Scientist: The target is a DUF3168 domain-containing protein from Brevundimonas: MASAAPSYALADDPRRSQGHPEGHRLMSDPALALQDAIEATLTAYAPLQAIGTAGKVVIHTMSAPNGAAFPYVVIGEDQVLDDSTECLDGSEVYSTVHCWARASDDPENSRRETKAMAAAIRQALKTITVPGFDVVLIEFDSARHLTAADGLTAHAVLTFRLLLDPV

The starting nanobody, numbered sequentially along its chain, is: QGQLVESGGGLVQPGGSLRLSCADAGDKFDSYAVAWYRQAPGKERELVARILISGKTKYADFVKGRFTISRDNAKSTLYLQMNSLKPEDTAMYYCARPDLRRVGEKYWGQGTRVTVSA

Computed backbone of the complex, before any changes:
């Protein structure tokens, strides 16, 4: 029985650079650094966490595990990240943040929750810091509010535009 | 895009002080880094100081602790306190922010003149 796991490399171990020539400037992927910074920022942001069941909103990256407890957040891969774009001063990154909520007794509460989560996320990210980069711009680009096919689950998609300069 | 308007320049003796202001007429001041640049006649425009959204600051080496950048997001205003001014600080001083439509480009104010002479 063959694994269905995608063919990807785990070569980006943070310790991989220990064997490289000394004197190189630290280089990191701005999209990865941003993803990690968003996760850390949202996990620590009390107004967002207070919306969650028992005071908890779990922040997942790329996908949520099966049976993830509502409400939760997923930090998605940017669909507009252009690897060929080289800014004079840095990188332009579009990042998506997904809010998922499902209230078992009232579908309207699901929509209220994702809207509250979206507002909290917009506040949390206004002063985000990204290790290895200076945040030169952060702009809320758009929100889309959707209802899943079950008619009960609310889904908000937030898109942010950032300009990141390496330090 | 909002307009940037510098003020507070003038003529001052060496060792003197000036405080520059930059008012941002737009409504997105708290969304971007803002900076002061200067340009002496016949020279290229150079960074003086930058302050990020987080409040983190960066100064050019020639500042040597003499200047302090700050921002007031409630008033949408950027400041530069310049102390211990020297004749080589004579220049047009510009505030700048990222251009919101053209990646890598800056949006500039019209500038305020600073002249330091005996």
């Amino acid at each position: 029985m063959a694994s269905a796991a995608p063919s990807y490399a785990l070569a980006d171990d943070p310790r991989r650079s220990q064997g490289h020539p000394e004197g190189h400037r630290l280089m990191s992927d701005p999209a990865l650094a941003l993803q990690d910074a968003i996760e850390a920022t949202l996990t620590a942001y009390a107004p967002l966490q207070a919306i969650g069941t028992a005071g908890k909103v779990v922040i997942h990256t790329m996908s949520a595990p099966n049976g993830a407890a509502f409400p939760y957040v997923v930090i998605g891969e940017d669909q507009v990240l252009d690897d060929s774009t080289e800014c004079l001063d840095g990188s332009e990154v579009y990042s998506t943040v997904h809010c998922w909520a499902r209230a078992s007794d009232d579908p309207e509460n699901s929509r209220r929750e994702t809207k509250a989560m979206a507002a909290a996320i917009r506040q949390a990210l206004k002063t985000i810091t990204v290790p290895g980069f200076d945040v030169v711009l952060i702009e809320f680009d758009s929100a889309r509010h959707l209802t899943a096919a079950d008619g009960l689950t609310a889904h908000a998609v937030l898109t942010f535009r950032l300009l990141l300069d390496p330090v | 895009q909002g307009q940037l308007v510098e003020s507070g320049g003038g003529l001052v003796q060496p060792g003197g002080s000036l405080r520059l202001s930059c008012a941002d007429a737009g409504d997105k001041f708290d969304s971007y880094a803002v900076a002061w640049y200067r340009q002496a006649p016949g020279k290229e425009r150079e960074l003086v100081a930058r302050i990020l959204i987080s409040g983190k600051t960066k100064y050019a080496d020639f500042v040597k602790g003499r200047f302090t950048i700050s921002r007031d997001n409630a008033k949408s205003t950027l400041y530069l306190q310049m102390n211990s001014l020297k004749p080589e600080d004579t220049a047009m001083y510009y505030c700048a922010r990222p251009d919101l439509r053209r990646v890598g480009e800056k949006y500039w104010g019209q500038g305020t003149r600073v002249t330091v002479s005996a």

All structures are computed, so every effect on binding is predicted rather than measured.

What does S31E do in the binder's CDR1?

Colleague: It brings a large predicted loss. S31 makes a backbone-to-backbone hydrogen bond with target I138, whereas the glutamate design has no reliable placement on the target. A longer side chain may fit poorly where the backbones meet. The starting design remains the baseline.

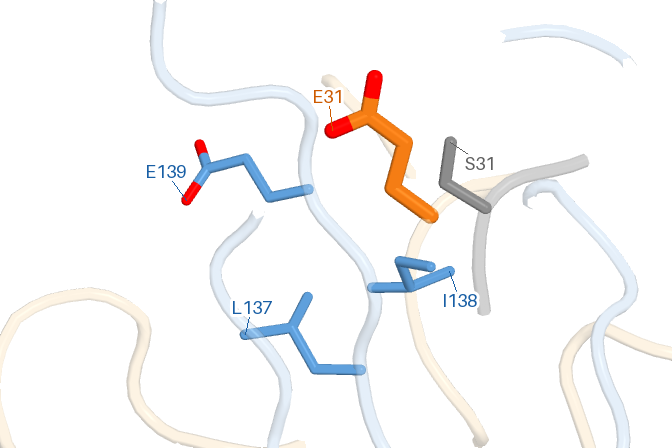
S31E is shown near target L137, I138 and E139, with the old side chain gray, the new one orange and target residues blue. Here and below, any dashes link polar atoms that lie close in one sampled model; some don't hold up in repeat predictions, and the text doesn't count them.

Scientist: What about I53V in CDR2 with V103P in CDR3?

Colleague: This design is expected to be a stronger binder and becomes the baseline. Binder residue 53 trades packing against target T127 and L137 for V135 and I138. Residue 103 keeps target E92 and exchanges C87 for R161 and L163. The compact side chains may suit these strands, but neither mutation can be credited alone.

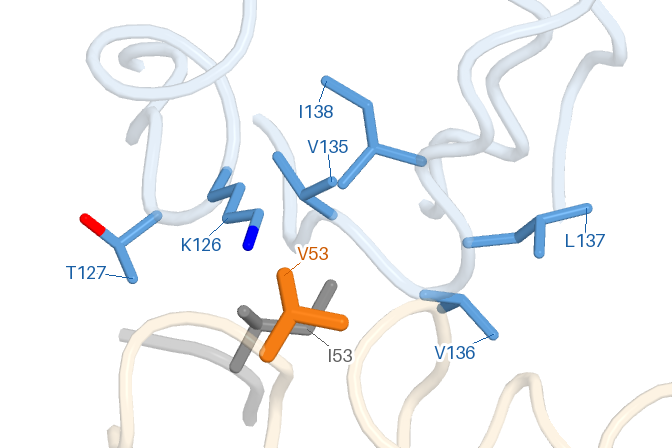
I53V is shown with target T127, V135, L137 and I138.

Scientist: And S54Q with P103R?

Colleague: Predicted binding is about the same, so the baseline stays. Binder S54 only grazes target T127 and T129, while glutamine rests against both and hydrogen-bonds to the I128 backbone. R103 adds a salt bridge to target E92 but gives up R161 and L163, and binder V53 loses target V135. The gains and losses may cancel.

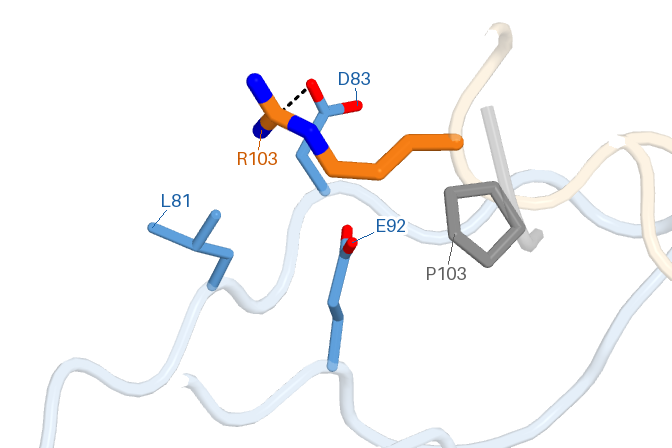
P103R is shown near target L81, D83 and E92, with the old binder overlaid on the new pose.

Scientist: How does S54A with G104H fare?

Colleague: The pair gives a predicted gain, and both are carried forward. Binder A54 just brushes target T127. Glycine 104 hardly reaches target L163, whereas histidine lies against C87, G90 and L163. That added surface plausibly outweighs binder V53 losing target V135 and binder P103 losing target L163, though alanine could contribute too.

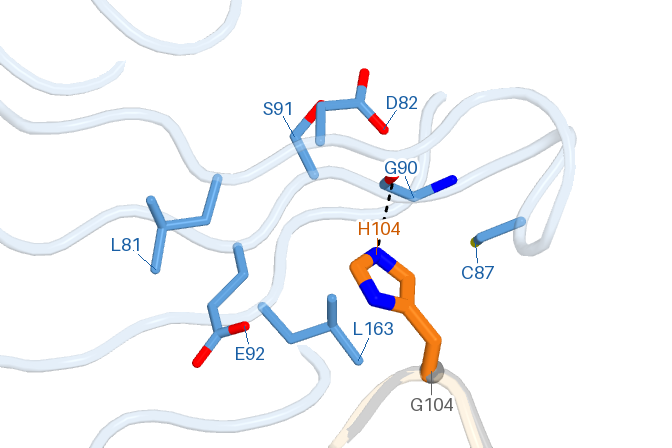
G104H is shown with target C87, G90, E92 and L163.

Scientist: What happens with R50Q in CDR2?

Colleague: Essentially no change is predicted, and R50 stays. Its salt bridges to target D134 and D165 disappear, and glutamine finds no lasting partner. However, binder K58 now pairs with D134, which may compensate.

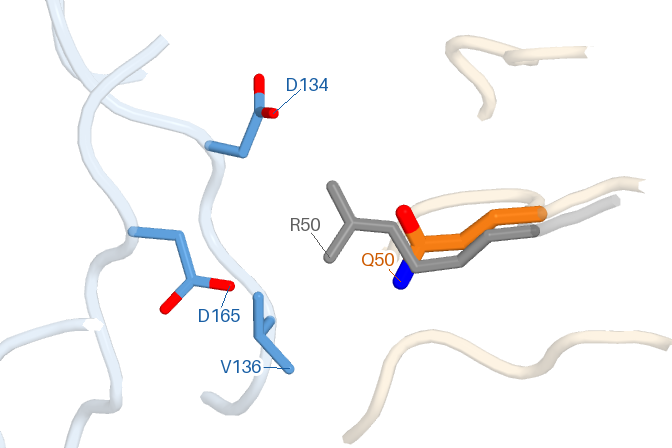
R50Q is shown beside target D134, V136 and D165.

Scientist: And L100P with H104E, both in CDR3?

Colleague: That design is expected to be a much weaker binder. Binder residue 100 keeps its backbone hydrogen bond to target R161, but E104 loses the histidine's packing. The pose shifts, and binder P103 leaves target E92 and L137. Proline may strain the loop, or glutamate may suit this partly nonpolar patch poorly.

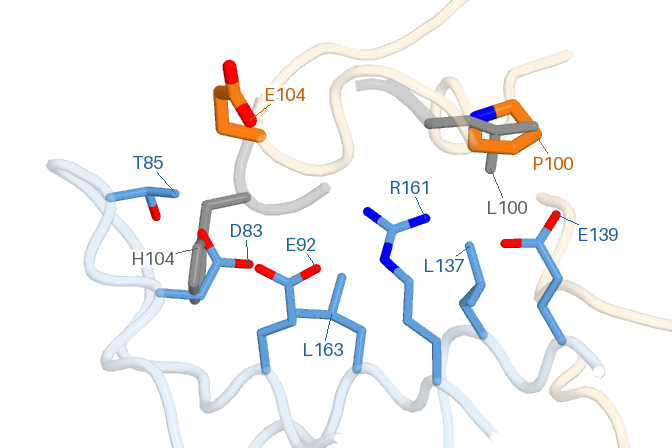
H104E and L100P are shown with target E92, L137, R161 and L163.

Scientist: What does S31R do?

Colleague: It gives a predicted loss. Arginine retains the backbone bond to target I138 and adds a salt bridge to E139, but binder D30 loses its bridge to target K126. Since both charges fare worse than serine, size may matter more than charge here.

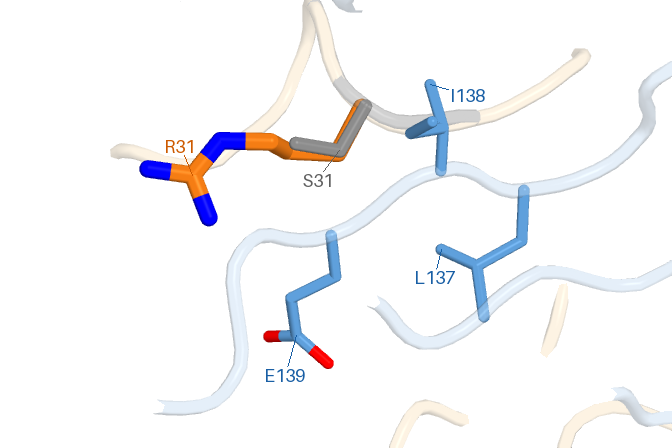
S31R is shown near target I138 and E139, with the old binder overlaid on the new pose.

Scientist: How about A33W with A54L?

Colleague: A large loss is predicted, with no dependable pose. Binder A33 nestles against target V136 and shares a backbone hydrogen bond with it, while A54 lightly touches target T127. Tryptophan probably lacks room so near the strand, although its effect cannot be separated from leucine's.

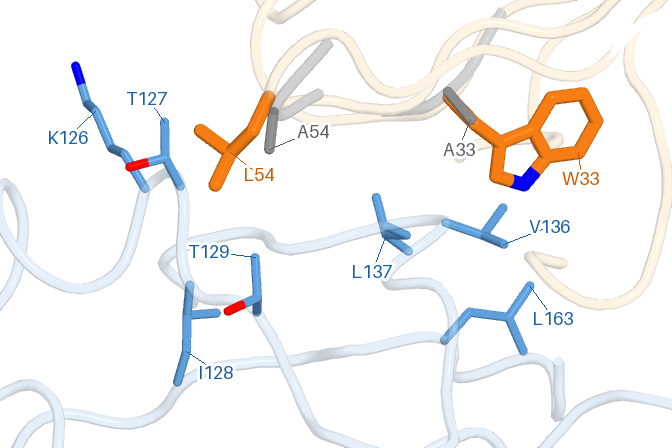
A33W and A54L are overlaid on the earlier design's pose, near target T127, V136 and L137.

Scientist: And L100I by itself?

Colleague: It is expected to be a weaker binder. Both residues make the same backbone hydrogen bond to target R161, so the contacts don't explain the difference. Isoleucine branches closer to the backbone, which might disturb the loop's shape.

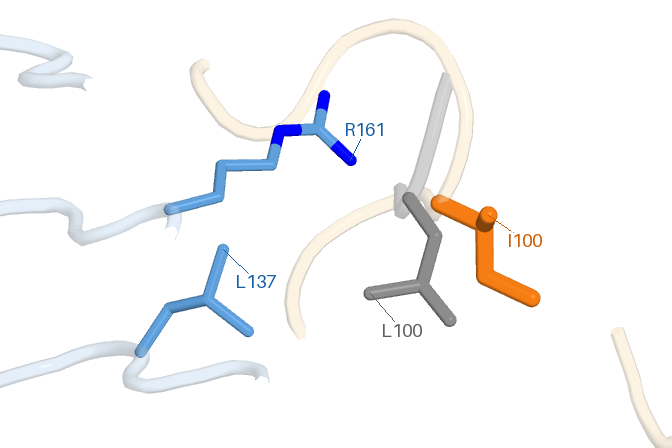
L100I is shown beside target L137 and R161.

Scientist: What comes of Y32V with L52F?

Colleague: The result is a predicted loss. Binder residue 32 still meets target L137, and F52 adds target V136 to the existing D134 contact. Binder V53 even gains packing and a backbone bond with target V135. Yet the salt bridges from binder D30 and R50 to target K126 and D134, respectively, disappear, and binder P103 leaves target E92. Those losses may outweigh the additions.

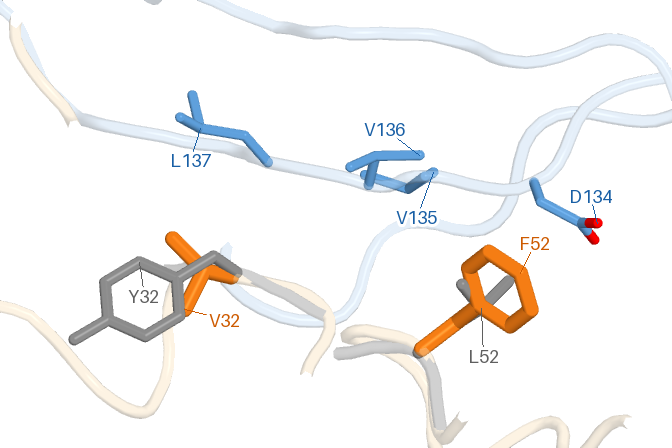
L52F and Y32V are shown along target D134 to L137, with the old binder overlaid on the new pose.

Scientist: What about S31F with H104Y?

Colleague: This one is expected to be a far weaker binder. F31 keeps its backbone bond and leans on target I138 and E139. Y104 exchanges target C87, G90 and L163 for L88, and binder P103 loses target E92. The result fits a preference for a small residue at 31, but the rearranged CDR3 contacts could also be responsible.

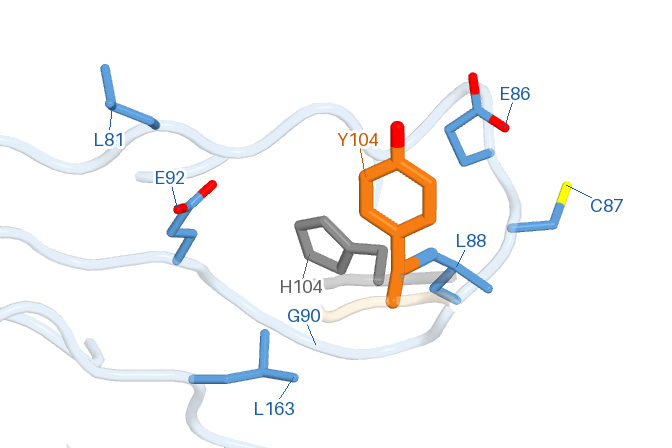
H104Y is shown with target C87, L88, G90 and L163.

Scientist: And D30E with L52H?

Colleague: The predicted loss is large, though the contacts change too little to explain it fully. Binder E30 keeps the salt bridge to target K126, and H52 still touches target D134. Binder R50 loses its bridge to D134, while binder V53 regains target V135. Histidine may disturb the charge pairing nearby.

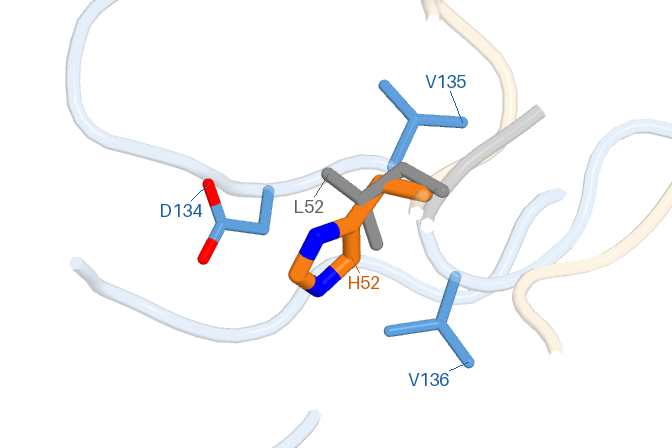
L52H is shown beside target D134, V135 and V136.

Scientist: How does K56D with L100V compare?

Colleague: It is expected to be a weaker binder than the baseline. Binder residue 56 loses its salt bridge to target D134 and may now repel it, although binder K58 steps in. V100 retains the backbone bond to target R161 but branches like isoleucine, possibly at a similar cost. Binder D30 and P103 also lose target K126 and L137, respectively.

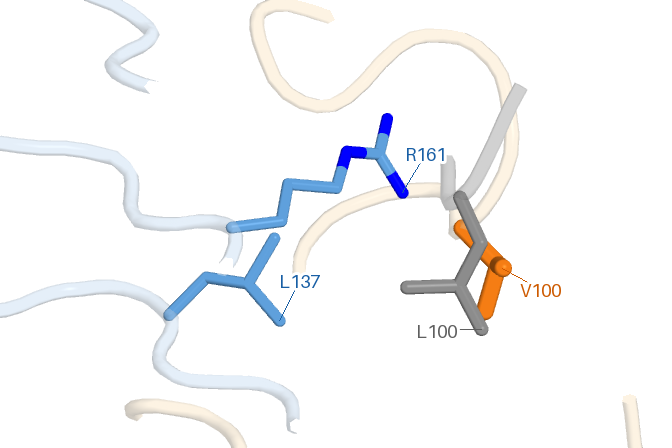
L100V is shown beside target L137 and R161.

Scientist: What does V53P do?

Colleague: It yields a predicted gain and joins the baseline. Valine by now only skims target K126 and V135, whereas proline sits against V136 and I138. Binder L52 also picks up target V136. The rigid ring may hold CDR2 snugly against this hydrophobic strand.

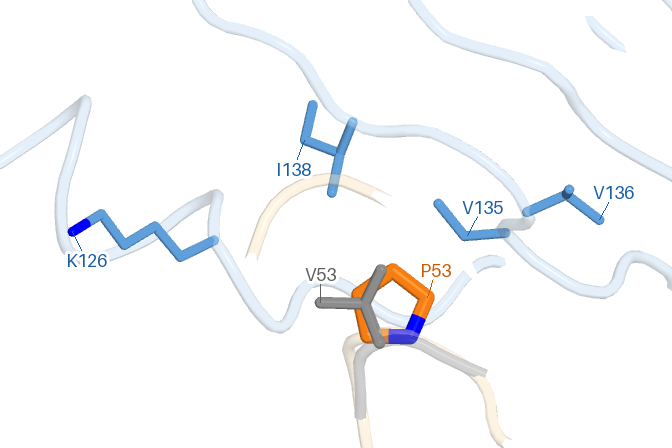
V53P is shown with target K126, V135, V136 and I138.

Scientist: And D30N with P53S?

Colleague: Together they bring a predicted loss, so neither is kept. Neutral N30 loses the salt bridge to target K126. S53 gives up target V136 and I138 and scarcely reaches K126, while binder L52 and A54 lose target V136 and T127, respectively. Either the missing charge or the reduced packing could account for it.

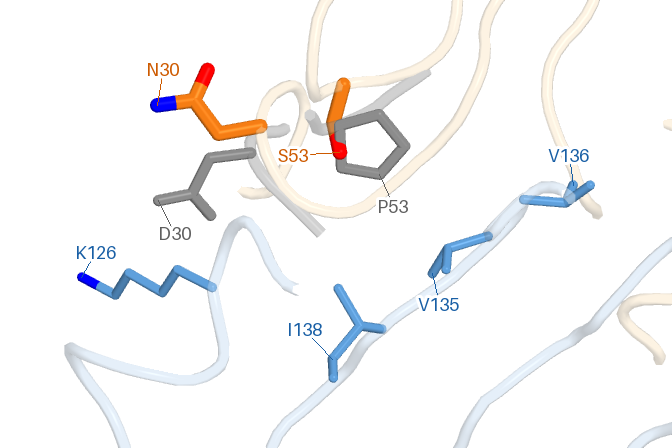
P53S and D30N are shown with target K126, V136 and I138.

Scientist: Which design is best overall?

Colleague: The one carrying I53P, S54A, V103P and G104H is expected to be a much stronger binder than the start: QGQLVESGGGLVQPGGSLRLSCADAGDKFDSYAVAWYRQAPGKERELVARILPAGKTKYADFVKGRFTISRDNAKSTLYLQMNSLKPEDTAMYYCARPDLRRPHEKYWGQGTRVTVSA

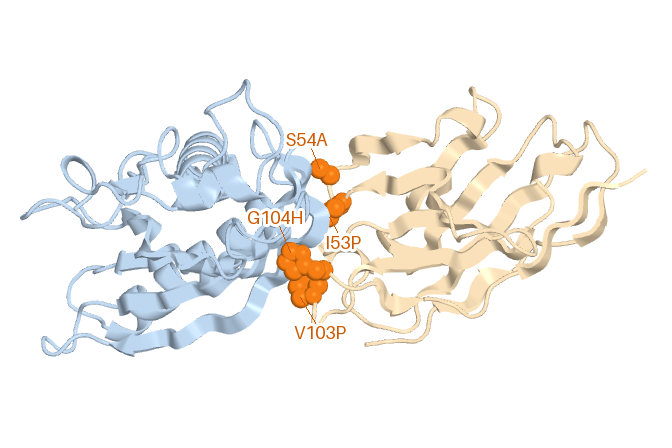
The whole final complex is shown with the target pale blue, the binder pale orange and side chains that differ from the start as orange spheres.

Scientist: What does this target want from a binder?

Colleague: The predictions favor backbone pairing with target V136 and I138 through small binder residues, A33 and S31, with L52 and P53 packed alongside and Y32 against target L137. Complementary charges surround this strand: binder K28 meets target E139, binder D30 meets target K126, and binder R50 and K56 meet target D134, though R50 appears replaceable. In CDR3, they favor leucine at 100, whose backbone bonds to target R161. Binder P103, H104 and A54 belong to favorable pairs of mutations, so their individual worth is less certain.

The predictions argue against long side chains at 31 and isoleucine at 100. From paired mutations only, they also caution against bulk at 33, aromatic rings at 52, and acids at 56 or 104. An extra contact is no assurance of a predicted gain, especially when existing ones are lost.